A valine, set in a strand beside an arginine and near a pair of glutamates, marked the site studied on this lipoprotein from Pseudomonadota. The binder was a nanobody, and its residues were numbered sequentially along the chain rather than by an antibody scheme. All structures and changes in binding described here were predicted, not measured.

Target sequence: MSVRAGSMMTVVRLAVFLAAVATGAGCSRATDDVALPGGKDAGIGLKLNALNYTDVPIGTFSVDGTWGGNVAARIGSAGGGITCCVSVPEKWRPGLTVEVEWRNDEMVRRNPHAMASRVVPIEQYGSFSDGYLWIVFFPGDTIKAYASPWLPGAPAFPEGLQVPSKACPGHFTVLNSSPDCPAPDKRIAGVAP

Starting nanobody: QVQLQESGGGLVQAGGSLRLSCAVSGISVSSYNMYWYRQAPGKQRELVAIIDRSDGIYYADSAKGRFTISRDNTKNTVYLQMDNLKPEDTAVYYCNAKWKRADYWGQGTQVTVSS

Predicted complex (target, then binder):
Amino acid sequence: MSVRAGSMMTVVRLAVFLAAVATGAGCSRATDDVALPGGKDAGIGLKLNALNYTDVPIGTFSVDGTWGGNVAARIGSAGGGITCCVSVPEKWRPGLTVEVEWRNDEMVRRNPHAMASRVVPIEQYGSFSDGYLWIVFFPGDTIKAYASPWLPGAPAFPEGLQVPSKACPGHFTVLNSSPDCPAPDKRIAGVAP
Amino acid sequence: QVQLQESGGGLVQAGGSLRLSCAVSGISVSSYNMYWYRQAPGKQRELVAIIDRSDGIYYADSAKGRFTISRDNTKNTVYLQMDNLKPEDTAVYYCNAKWKRADYWGQGTQVTVSS
Repeated sequence: MSVRAGSMMTVVRLAVFLAAVATGAGCSRATDDVALPGGKDAGIGLKLNALNYTDVPIGTFSVDGTWGGNVAARIGSAGGGITCCVSVPEKWRPGLTVEVEWRNDEMVRRNPHAMASRVVPIEQYGSFSDGYLWIVFFPGDTIKAYASPWLPGAPAFPEGLQVPSKACPGHFTVLNSSPDCPAPDKRIAGVAP
Repeated sequence: QVQLQESGGGLVQAGGSLRLSCAVSGISVSSYNMYWYRQAPGKQRELVAIIDRSDGIYYADSAKGRFTISRDNTKNTVYLQMDNLKPEDTAVYYCNAKWKRADYWGQGTQVTVSS
């Protein structure tokens, strides 16, 4: 009962022959071989939220194509609730960004089809498994993005920011040339106060 | 089809200048967010500068005040002017174009700054 040894050697030769097909990739293939950063990090799926420190309502915003809702002037969350989701790596690194698209009421008055965009760096974040990507709108079209498990007003919230409705002149509001908070009715500033 | 080709790298003494170019074909540089990254040996790739599709510009802290990103839509080319170069700027510099799901990379150009 020793007849099968020859058949195994034949199969091995065929397998080796098929596996020996070399790819003769030239320099053009080599030009495409540049290693890209960011491997396959599983990431953290973050809920979108927003802070609006401006006097102008934001009618809509999105982050990397994910709809974020609207944000009334001086309000600490998107209207209509929290939306999902934008993924970020578990470990922060310099150069992480998102694209924020938005329009506010002043833009719509000038052009009903207006939409602004900005590539925004994600600020350094620590370790956590669940949380929010906070899009923070400051006067002068300054936008910051913070990944955090904390809510505004918590001691560990990025920059120590309070919700906009509670923010007053001080070291953590960009409106601080005055000790008094601006009146909410200035949100009609496109018509002039 | 889409190609990003970096050029203008080389060897330069500390304090010198280089201008990197990223010539692009197959897409319009005005329709994409354009990035410069760099990667030194043994380090992670890091962002250097952005010019977004709305002409918003961002610089990493290591580049502020020394580097200038610009875009020429008629030549379909993005530039990185690098002034006051330092030995720590030694890296391979990569051009990148991103919009929606599109993510295109160049091959990189070597920049070496001698002390």

Each candidate was made from the reference, the best design up to that point, and compared with it. The starting nanobody was the first reference.

## Candidate 1: N33Q/R53H

Binder Asn33, in CDR1, hydrogen-bonded to target Glu99 and lay against Val119, while binder Arg53, in CDR2, formed salt bridges with target Glu99 and Glu101. If tested, N33Q/R53H would be expected to come out far behind the reference. No reliable binding pose emerged. A shorter, mostly neutral histidine probably suited the glutamates poorly, but the mutations could not be judged separately here.

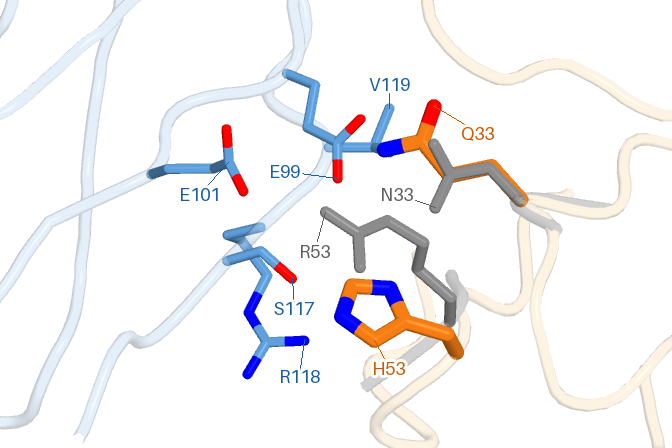
N33Q/R53H laid onto the reference pose near target Glu99, Glu101 and Val119, with old side chains gray, new ones orange and target residues blue. The close-ups each come from a single predicted structure, whose polar contacts are dashed; the discussion ignores those that don't recur across predictions.

## Candidate 2: D52N

Binder Asp52, in CDR2, rested against target Arg118 and Val119, forming a salt bridge with the arginine and a hydrogen bond with the valine backbone. D52N was predicted to weaken binding greatly. The candidate could not be placed with confidence. Because asparagine is close to aspartate in size, the loss probably reflected the missing charge or altered hydrogen bonding.

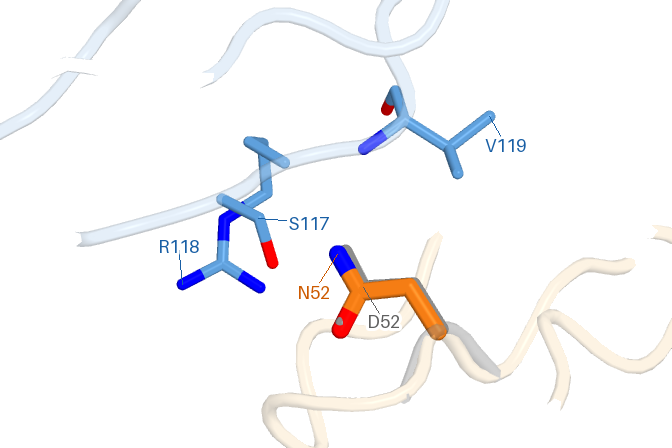
D52N laid onto the reference pose beside target Ser117, Arg118 and Val119.

## Candidate 3: D52R/Y58L

Binder Asp52 engaged target Arg118 and Val119, and binder Tyr58, also in CDR2, lay against target Pro121. The D52R/Y58L form was predicted to grip the target far less tightly. Its pose was unresolved. A positive charge facing target Arg118 was a plausible cause, although the loss of an aromatic ring over the proline may have contributed.

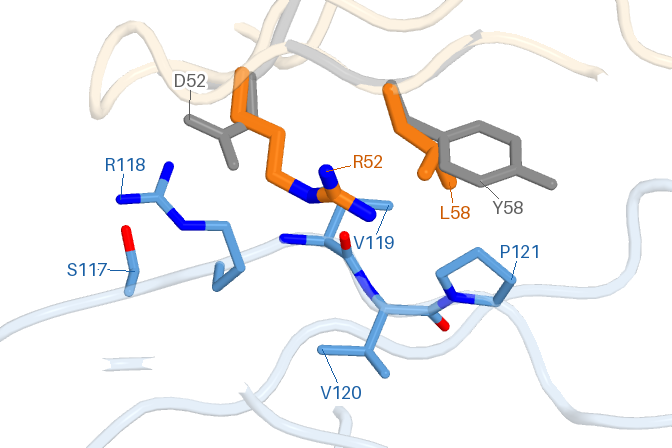
D52R/Y58L laid onto the reference pose along target Ser117 to Pro121.

## Candidate 4: N33A/G56R

Binder Asn33 contacted target Glu99 and Val119, whereas binder Gly56, in CDR2, only grazed target Arg118. When modeled, N33A/G56R appeared to impair binding severely. No dependable complex was obtained. Alanine could not supply the side-chain hydrogen bond, and the new arginine would have brought like charges together, so either mutation could have been responsible.

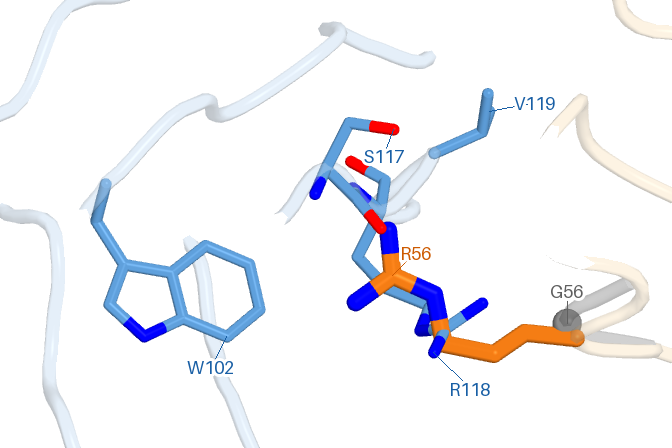
G56R laid onto the reference pose near target Trp102, Ser117, Arg118 and Val119.

## Candidate 5: S54Y

Binder Ser54, in CDR2, hydrogen-bonded to target Ser117. With S54Y, the binder was predicted to underperform the reference by a wide margin. Its placement was too uncertain for contacts to be assigned. A tyrosine ring may have been too bulky for a position where a short side chain approached the target strand closely.

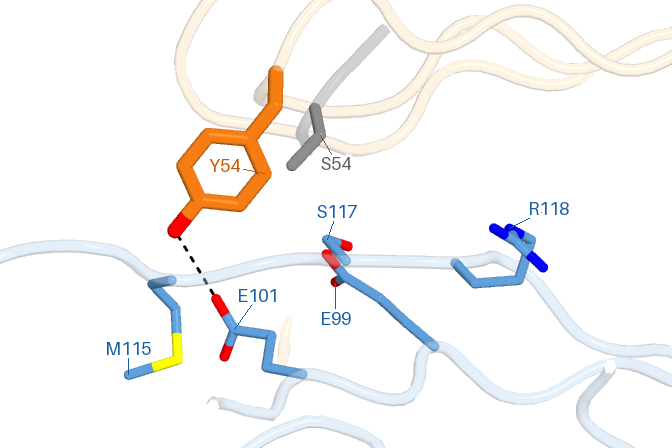
S54Y with target Glu99, Glu101, Met115, Ser117 and Arg118.

## Candidate 6: N33Q

N33Q alone replaced the binder asparagine that bonded to target Glu99 and lay against Val119. For this variant, predicted affinity fell sharply relative to the reference. No convincing pose was found. Glutamine keeps the amide but adds a methylene, suggesting that side-chain length mattered. This mutation could therefore account for the result of candidate 1 without any cost from R53H.

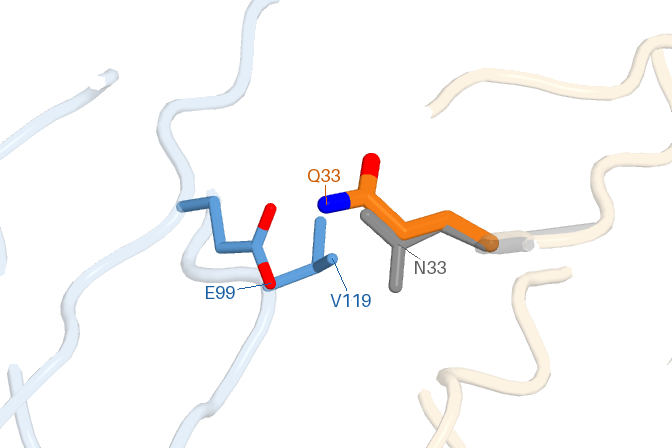
N33Q laid onto the reference pose beside target Glu99 and Val119.

## Candidate 7: D52L

D52L exchanged the binder aspartate that contacted target Arg118 and Val119 for a hydrocarbon side chain. In a test, it would be expected to finish well behind the reference. The binding mode remained undefined. Leucine might suit a neighboring valine, but it offers neither charge nor side-chain hydrogen bonds, which this position appeared to need.

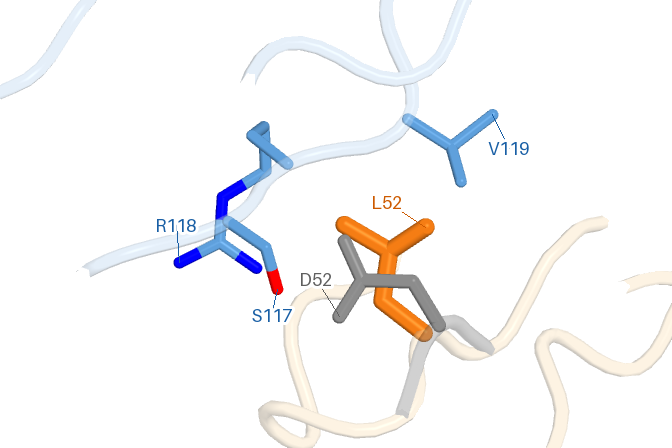
D52L laid onto the reference pose beside target Ser117, Arg118 and Val119.

## Candidate 8: N33K

N33K put a positive charge in place of the binder amide next to target Glu99 and Val119. The mutation was computed to weaken binding substantially. No trustworthy pose resulted. Although lysine could in principle pair with the glutamate, this result and N33Q together suggested that a short, well-placed polar group mattered more than complementary charge.

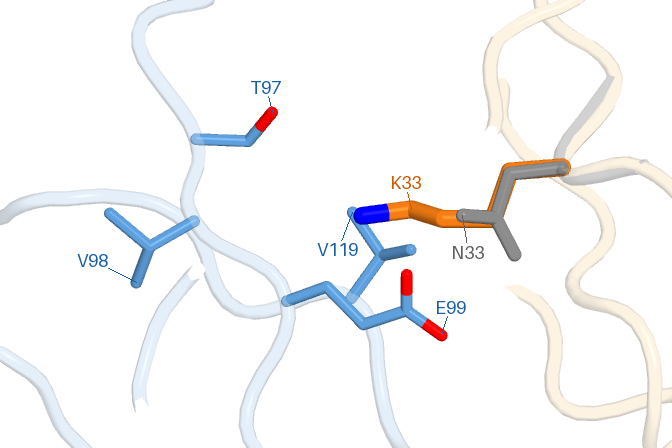
N33K laid onto the reference pose near target Thr97, Val98, Glu99 and Val119.

## Candidate 9: G56Y

Binder Gly56 made only marginal contact with target Arg118. The G56Y form was predicted to grip the target more tightly, and it became the reference. The new tyrosine lay against Arg118, while binder Asp52 lost its salt bridge to that residue. Aromatic rings interact favorably with arginine, and in this background the added contact apparently outweighed the lost ion pair.

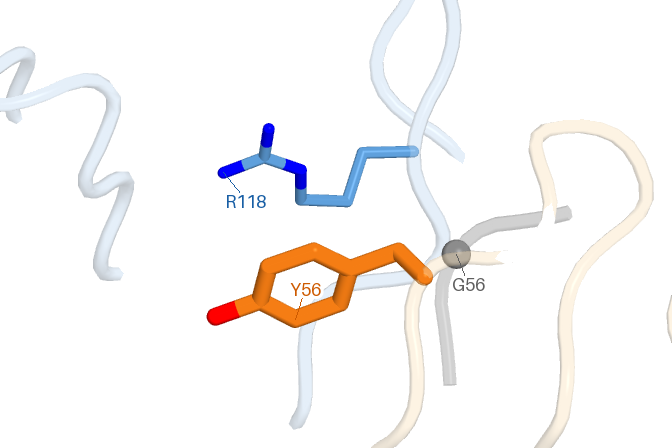
G56Y beside target Arg118.

## Candidate 10: W99R/K100R

In the binder's CDR3, Trp99 only brushed target Glu99, and Lys100 had no persistent contact. In the model, W99R/K100R appeared to enhance binding, and both mutations joined G56Y in the new reference. Binder Arg99 formed salt bridges with target Glu99 and Glu101. Binder Arg100 paired with target Glu101 and lay against the target loop at Asp64 and Gly65. Long, positive side chains probably complemented this acidic patch, although neither mutation was assessed alone.

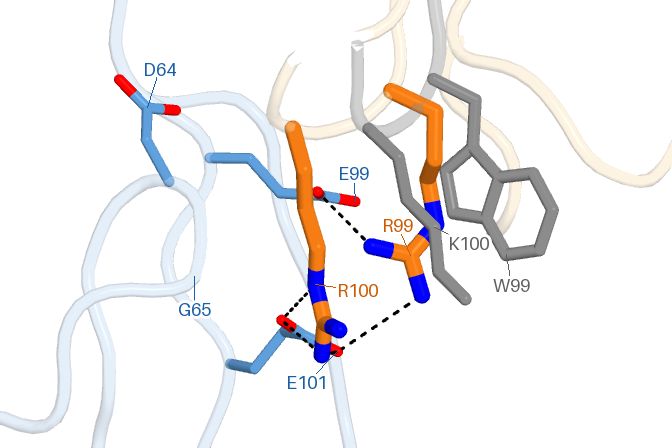
W99R/K100R with target Asp64, Gly65, Glu99 and Glu101.

## Candidate 11: Y56G

Y56G removed the binder ring that lay against target Arg118. The binder was predicted to perform about like the reference, which kept Tyr56. The pose shifted and the glycine scarcely reached Arg118, but binder Asp52 regained its packing and salt bridge there. Binder Arg100 lost contact with target Asp64. With the CDR3 arginines present, the ring and the ion pair seemed to be comparable ways of engaging Arg118.

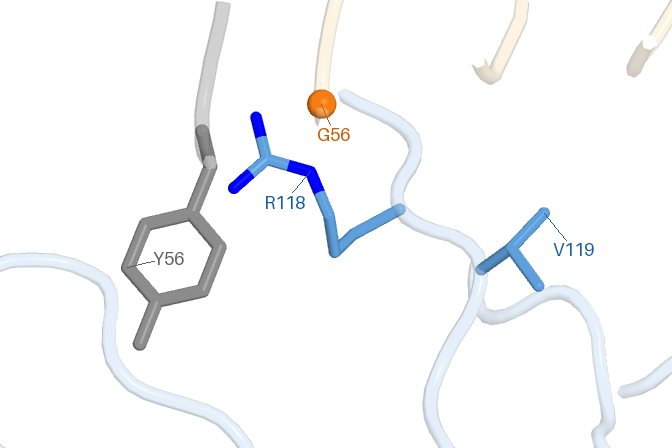
Y56G near target Arg118 and Val119.

## Candidate 12: Y35R/S54A

Binder Tyr35, in CDR1, now hydrogen-bonded to target Thr97, and binder Ser54 to the side chain and backbone of target Ser117. For Y35R/S54A, predicted affinity stayed roughly level, and the reference was retained. In a shifted pose, binder Arg35 preserved the bond to Thr97. Ala54 made little contact with Ser117, but binder Arg53 gained a hydrogen bond to it, which may have compensated.

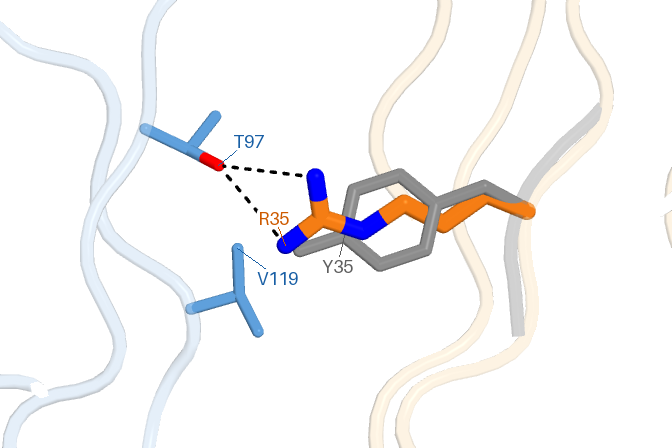
Y35R near target Thr97 and Val119, with the old binder laid onto the new pose.

## Candidate 13: R53Y/R100L

Binder Arg53 paired with target Glu99 and Glu101, and binder Arg100 contacted target Asp64, Gly65 and Glu101. If tested, R53Y/R100L would be expected to trail the reference badly. The complex could not be modeled reliably. Withdrawing so much positive charge from the acidic patch was the likely cause, though the share of each mutation was unknown.

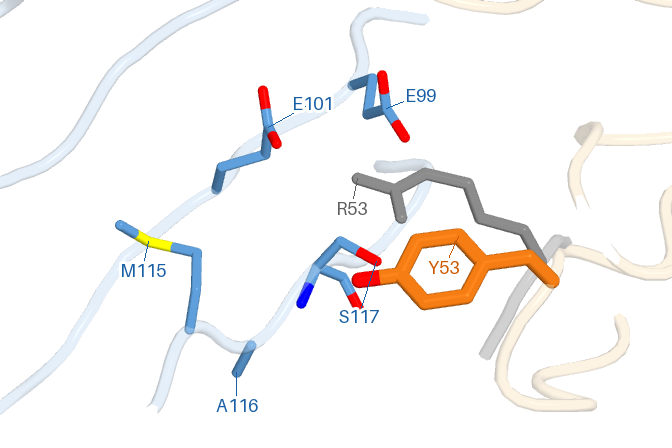
R53Y laid onto the reference pose near target Glu99, Glu101 and Met115 to Ser117.

## Candidate 14: Y35W/R99K

Binder Tyr35 bonded to target Thr97, and binder Arg99 formed salt bridges with target Glu99 and Glu101. Y35W/R99K was predicted to weaken binding considerably. The pose moved, and Trp35 lay against target Thr97 and Val119 without the hydrogen bond. Lys99 held no lasting contact, and binder Arg100 left target Asp64. Lysine may have lacked arginine's reach and hydrogen-bonding geometry, but the bulkier tryptophan could equally have displaced the binder.

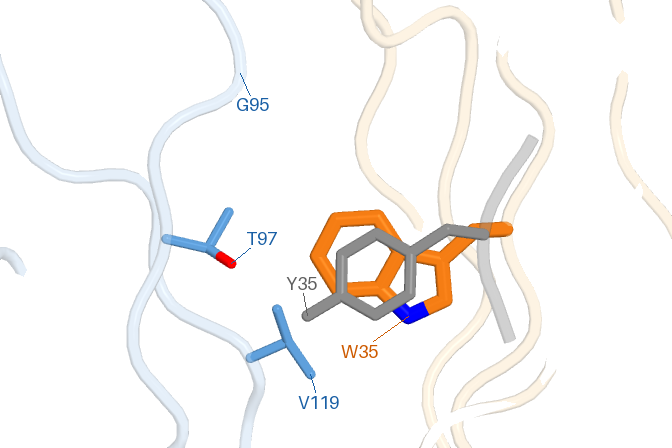
Y35W with target Gly95, Thr97 and Val119.

## Candidate 15: Y56G/R99N

Binder Tyr56 rested on target Arg118, and binder Arg99 paired with target Glu99 and Glu101. The Y56G/R99N form was predicted to grip the target less tightly. As the pose shifted, binder Asp52 again paired with Arg118, which Gly56 hardly reached. Asn99 found no stable partner, and binder Tyr35 lost its bond to target Thr97. Since Y56G alone had been about neutral, the decline most likely arose from losing binder Arg99.

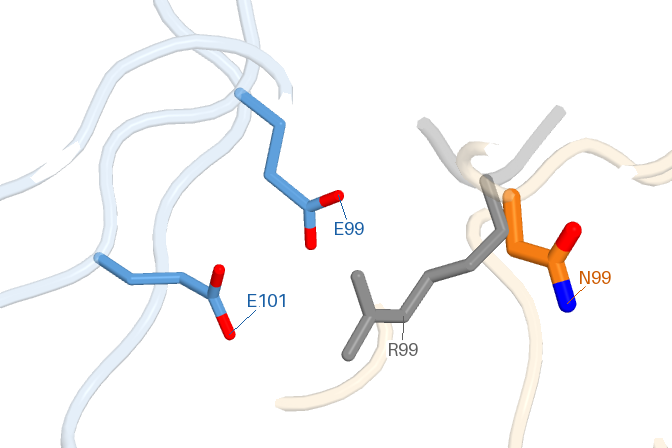
R99N near target Glu99 and Glu101.

## Candidate 16: S54V

S54V removed the hydroxyl from the binder residue that hydrogen-bonded to target Ser117. When modeled, it appeared to impair binding. Valine made only packing contact with Ser117, and new hydrogen bonds from the binder Arg100 backbone to target Glu99 and from binder Arg101 to target Thr66 did not offset the change. Because alanine had been tolerated alongside Y35R, valine's branched bulk may have mattered more than the missing hydroxyl.

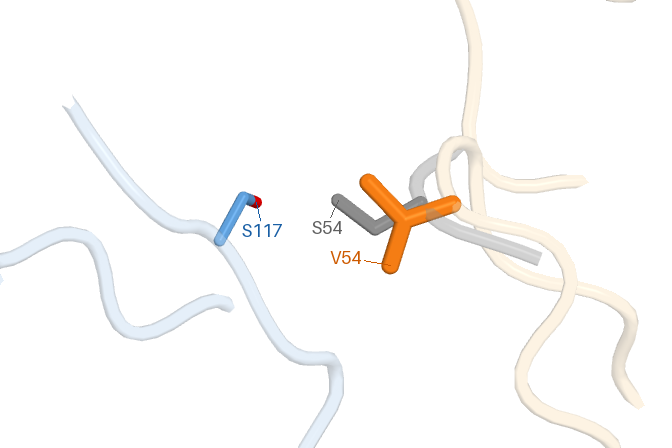
S54V beside target Ser117.

## Candidate 17: S54Y

S54Y again replaced the binder serine bonded to target Ser117, this time with Tyr56, Arg99 and Arg100 present in the binder. The candidate was predicted to underperform the reference greatly. In a displaced pose, Tyr54 lay against Ser117 and hydrogen-bonded to the backbone of target Met115, while the binder Arg100 backbone bonded to target Glu99. The new bonds did not explain the loss, which was more consistent with limited room at position 54.

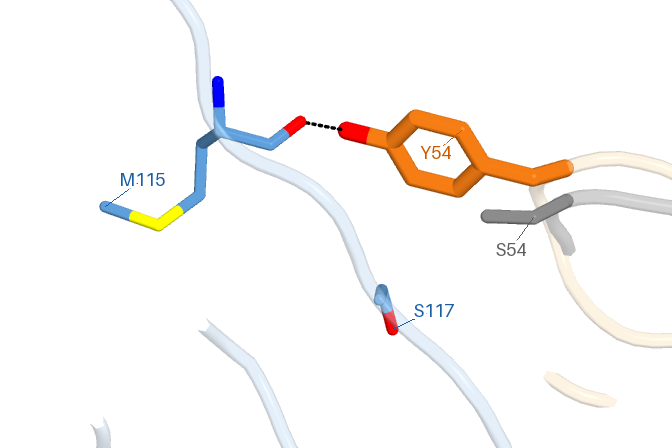
S54Y with target Met115 and Ser117.

## Candidate 18: Y56F

Y56F removed the hydroxyl from the binder ring lying against target Arg118. Predicted affinity stayed about level, and the reference was unchanged. Phenylalanine kept the contact with Arg118 despite a shift in pose, suggesting that the hydroxyl contributed little.

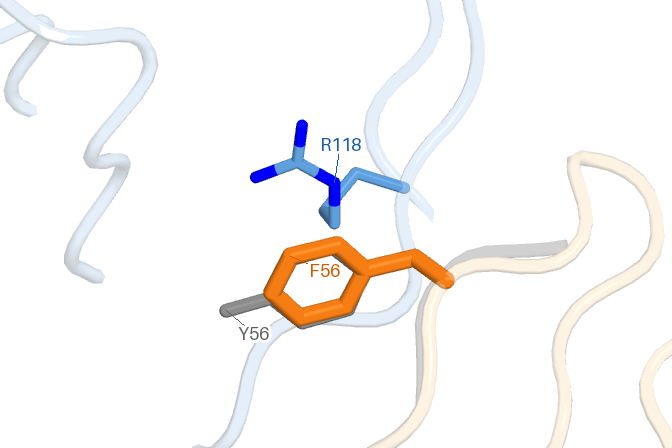
Y56F beside target Arg118, with the old binder laid onto the new pose.

## Final design and preferences of the site

The best design was candidate 10, carrying G56Y/W99R/K100R. It was predicted to bind far better than the starting nanobody, although its modeled interface was only moderately certain.

Final sequence: QVQLQESGGGLVQAGGSLRLSCAVSGISVSSYNMYWYRQAPGKQRELVAIIDRSDYIYYADSAKGRFTISRDNTKNTVYLQMDNLKPEDTAVYYCNAKRRRADYWGQGTQVTVSS

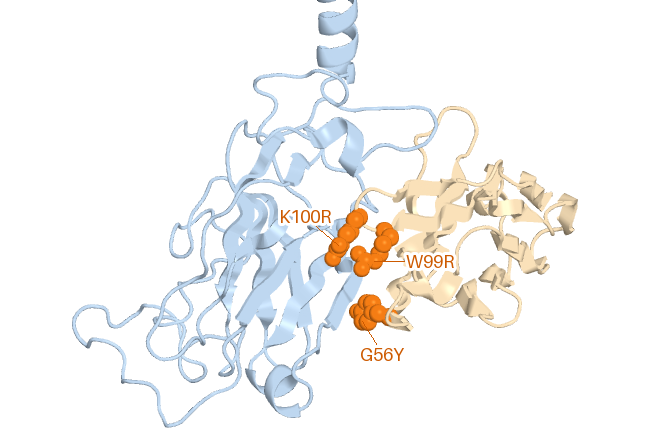
The final complex, with the target pale blue, the binder pale orange and side chains that differ from the start as orange spheres.

The predictions favored arginines at binder positions 53, 99 and 100, facing target Glu99 and Glu101. The evidence was clearest for position 99, although all these positions were changed only in combination with other mutations. Around target Val119, the predictions favored the short polar side chains of binder Asn33 and Asp52. Asp52 kept its bond to the valine backbone in the final design, so its value may have extended beyond pairing with target Arg118.

Binder position 54 appeared to need a small residue, serine or possibly alanine. At position 56, tyrosine and phenylalanine both suited target Arg118, and glycine did about as well once the CDR3 arginines were present. Position 35 seemed to suit a hydrogen-bonding partner for target Thr97. Binder Leu47, Ile50 and Tyr58 packed against target Gly95, Val119 and Pro121, respectively, but were never varied alone.

The predictions argued against longer side chains at binder position 33, replacement of Asp52, bulk at position 54 and removal of the arginines facing the acidic patch. Less directly, they also disfavored positive charge next to target Arg118.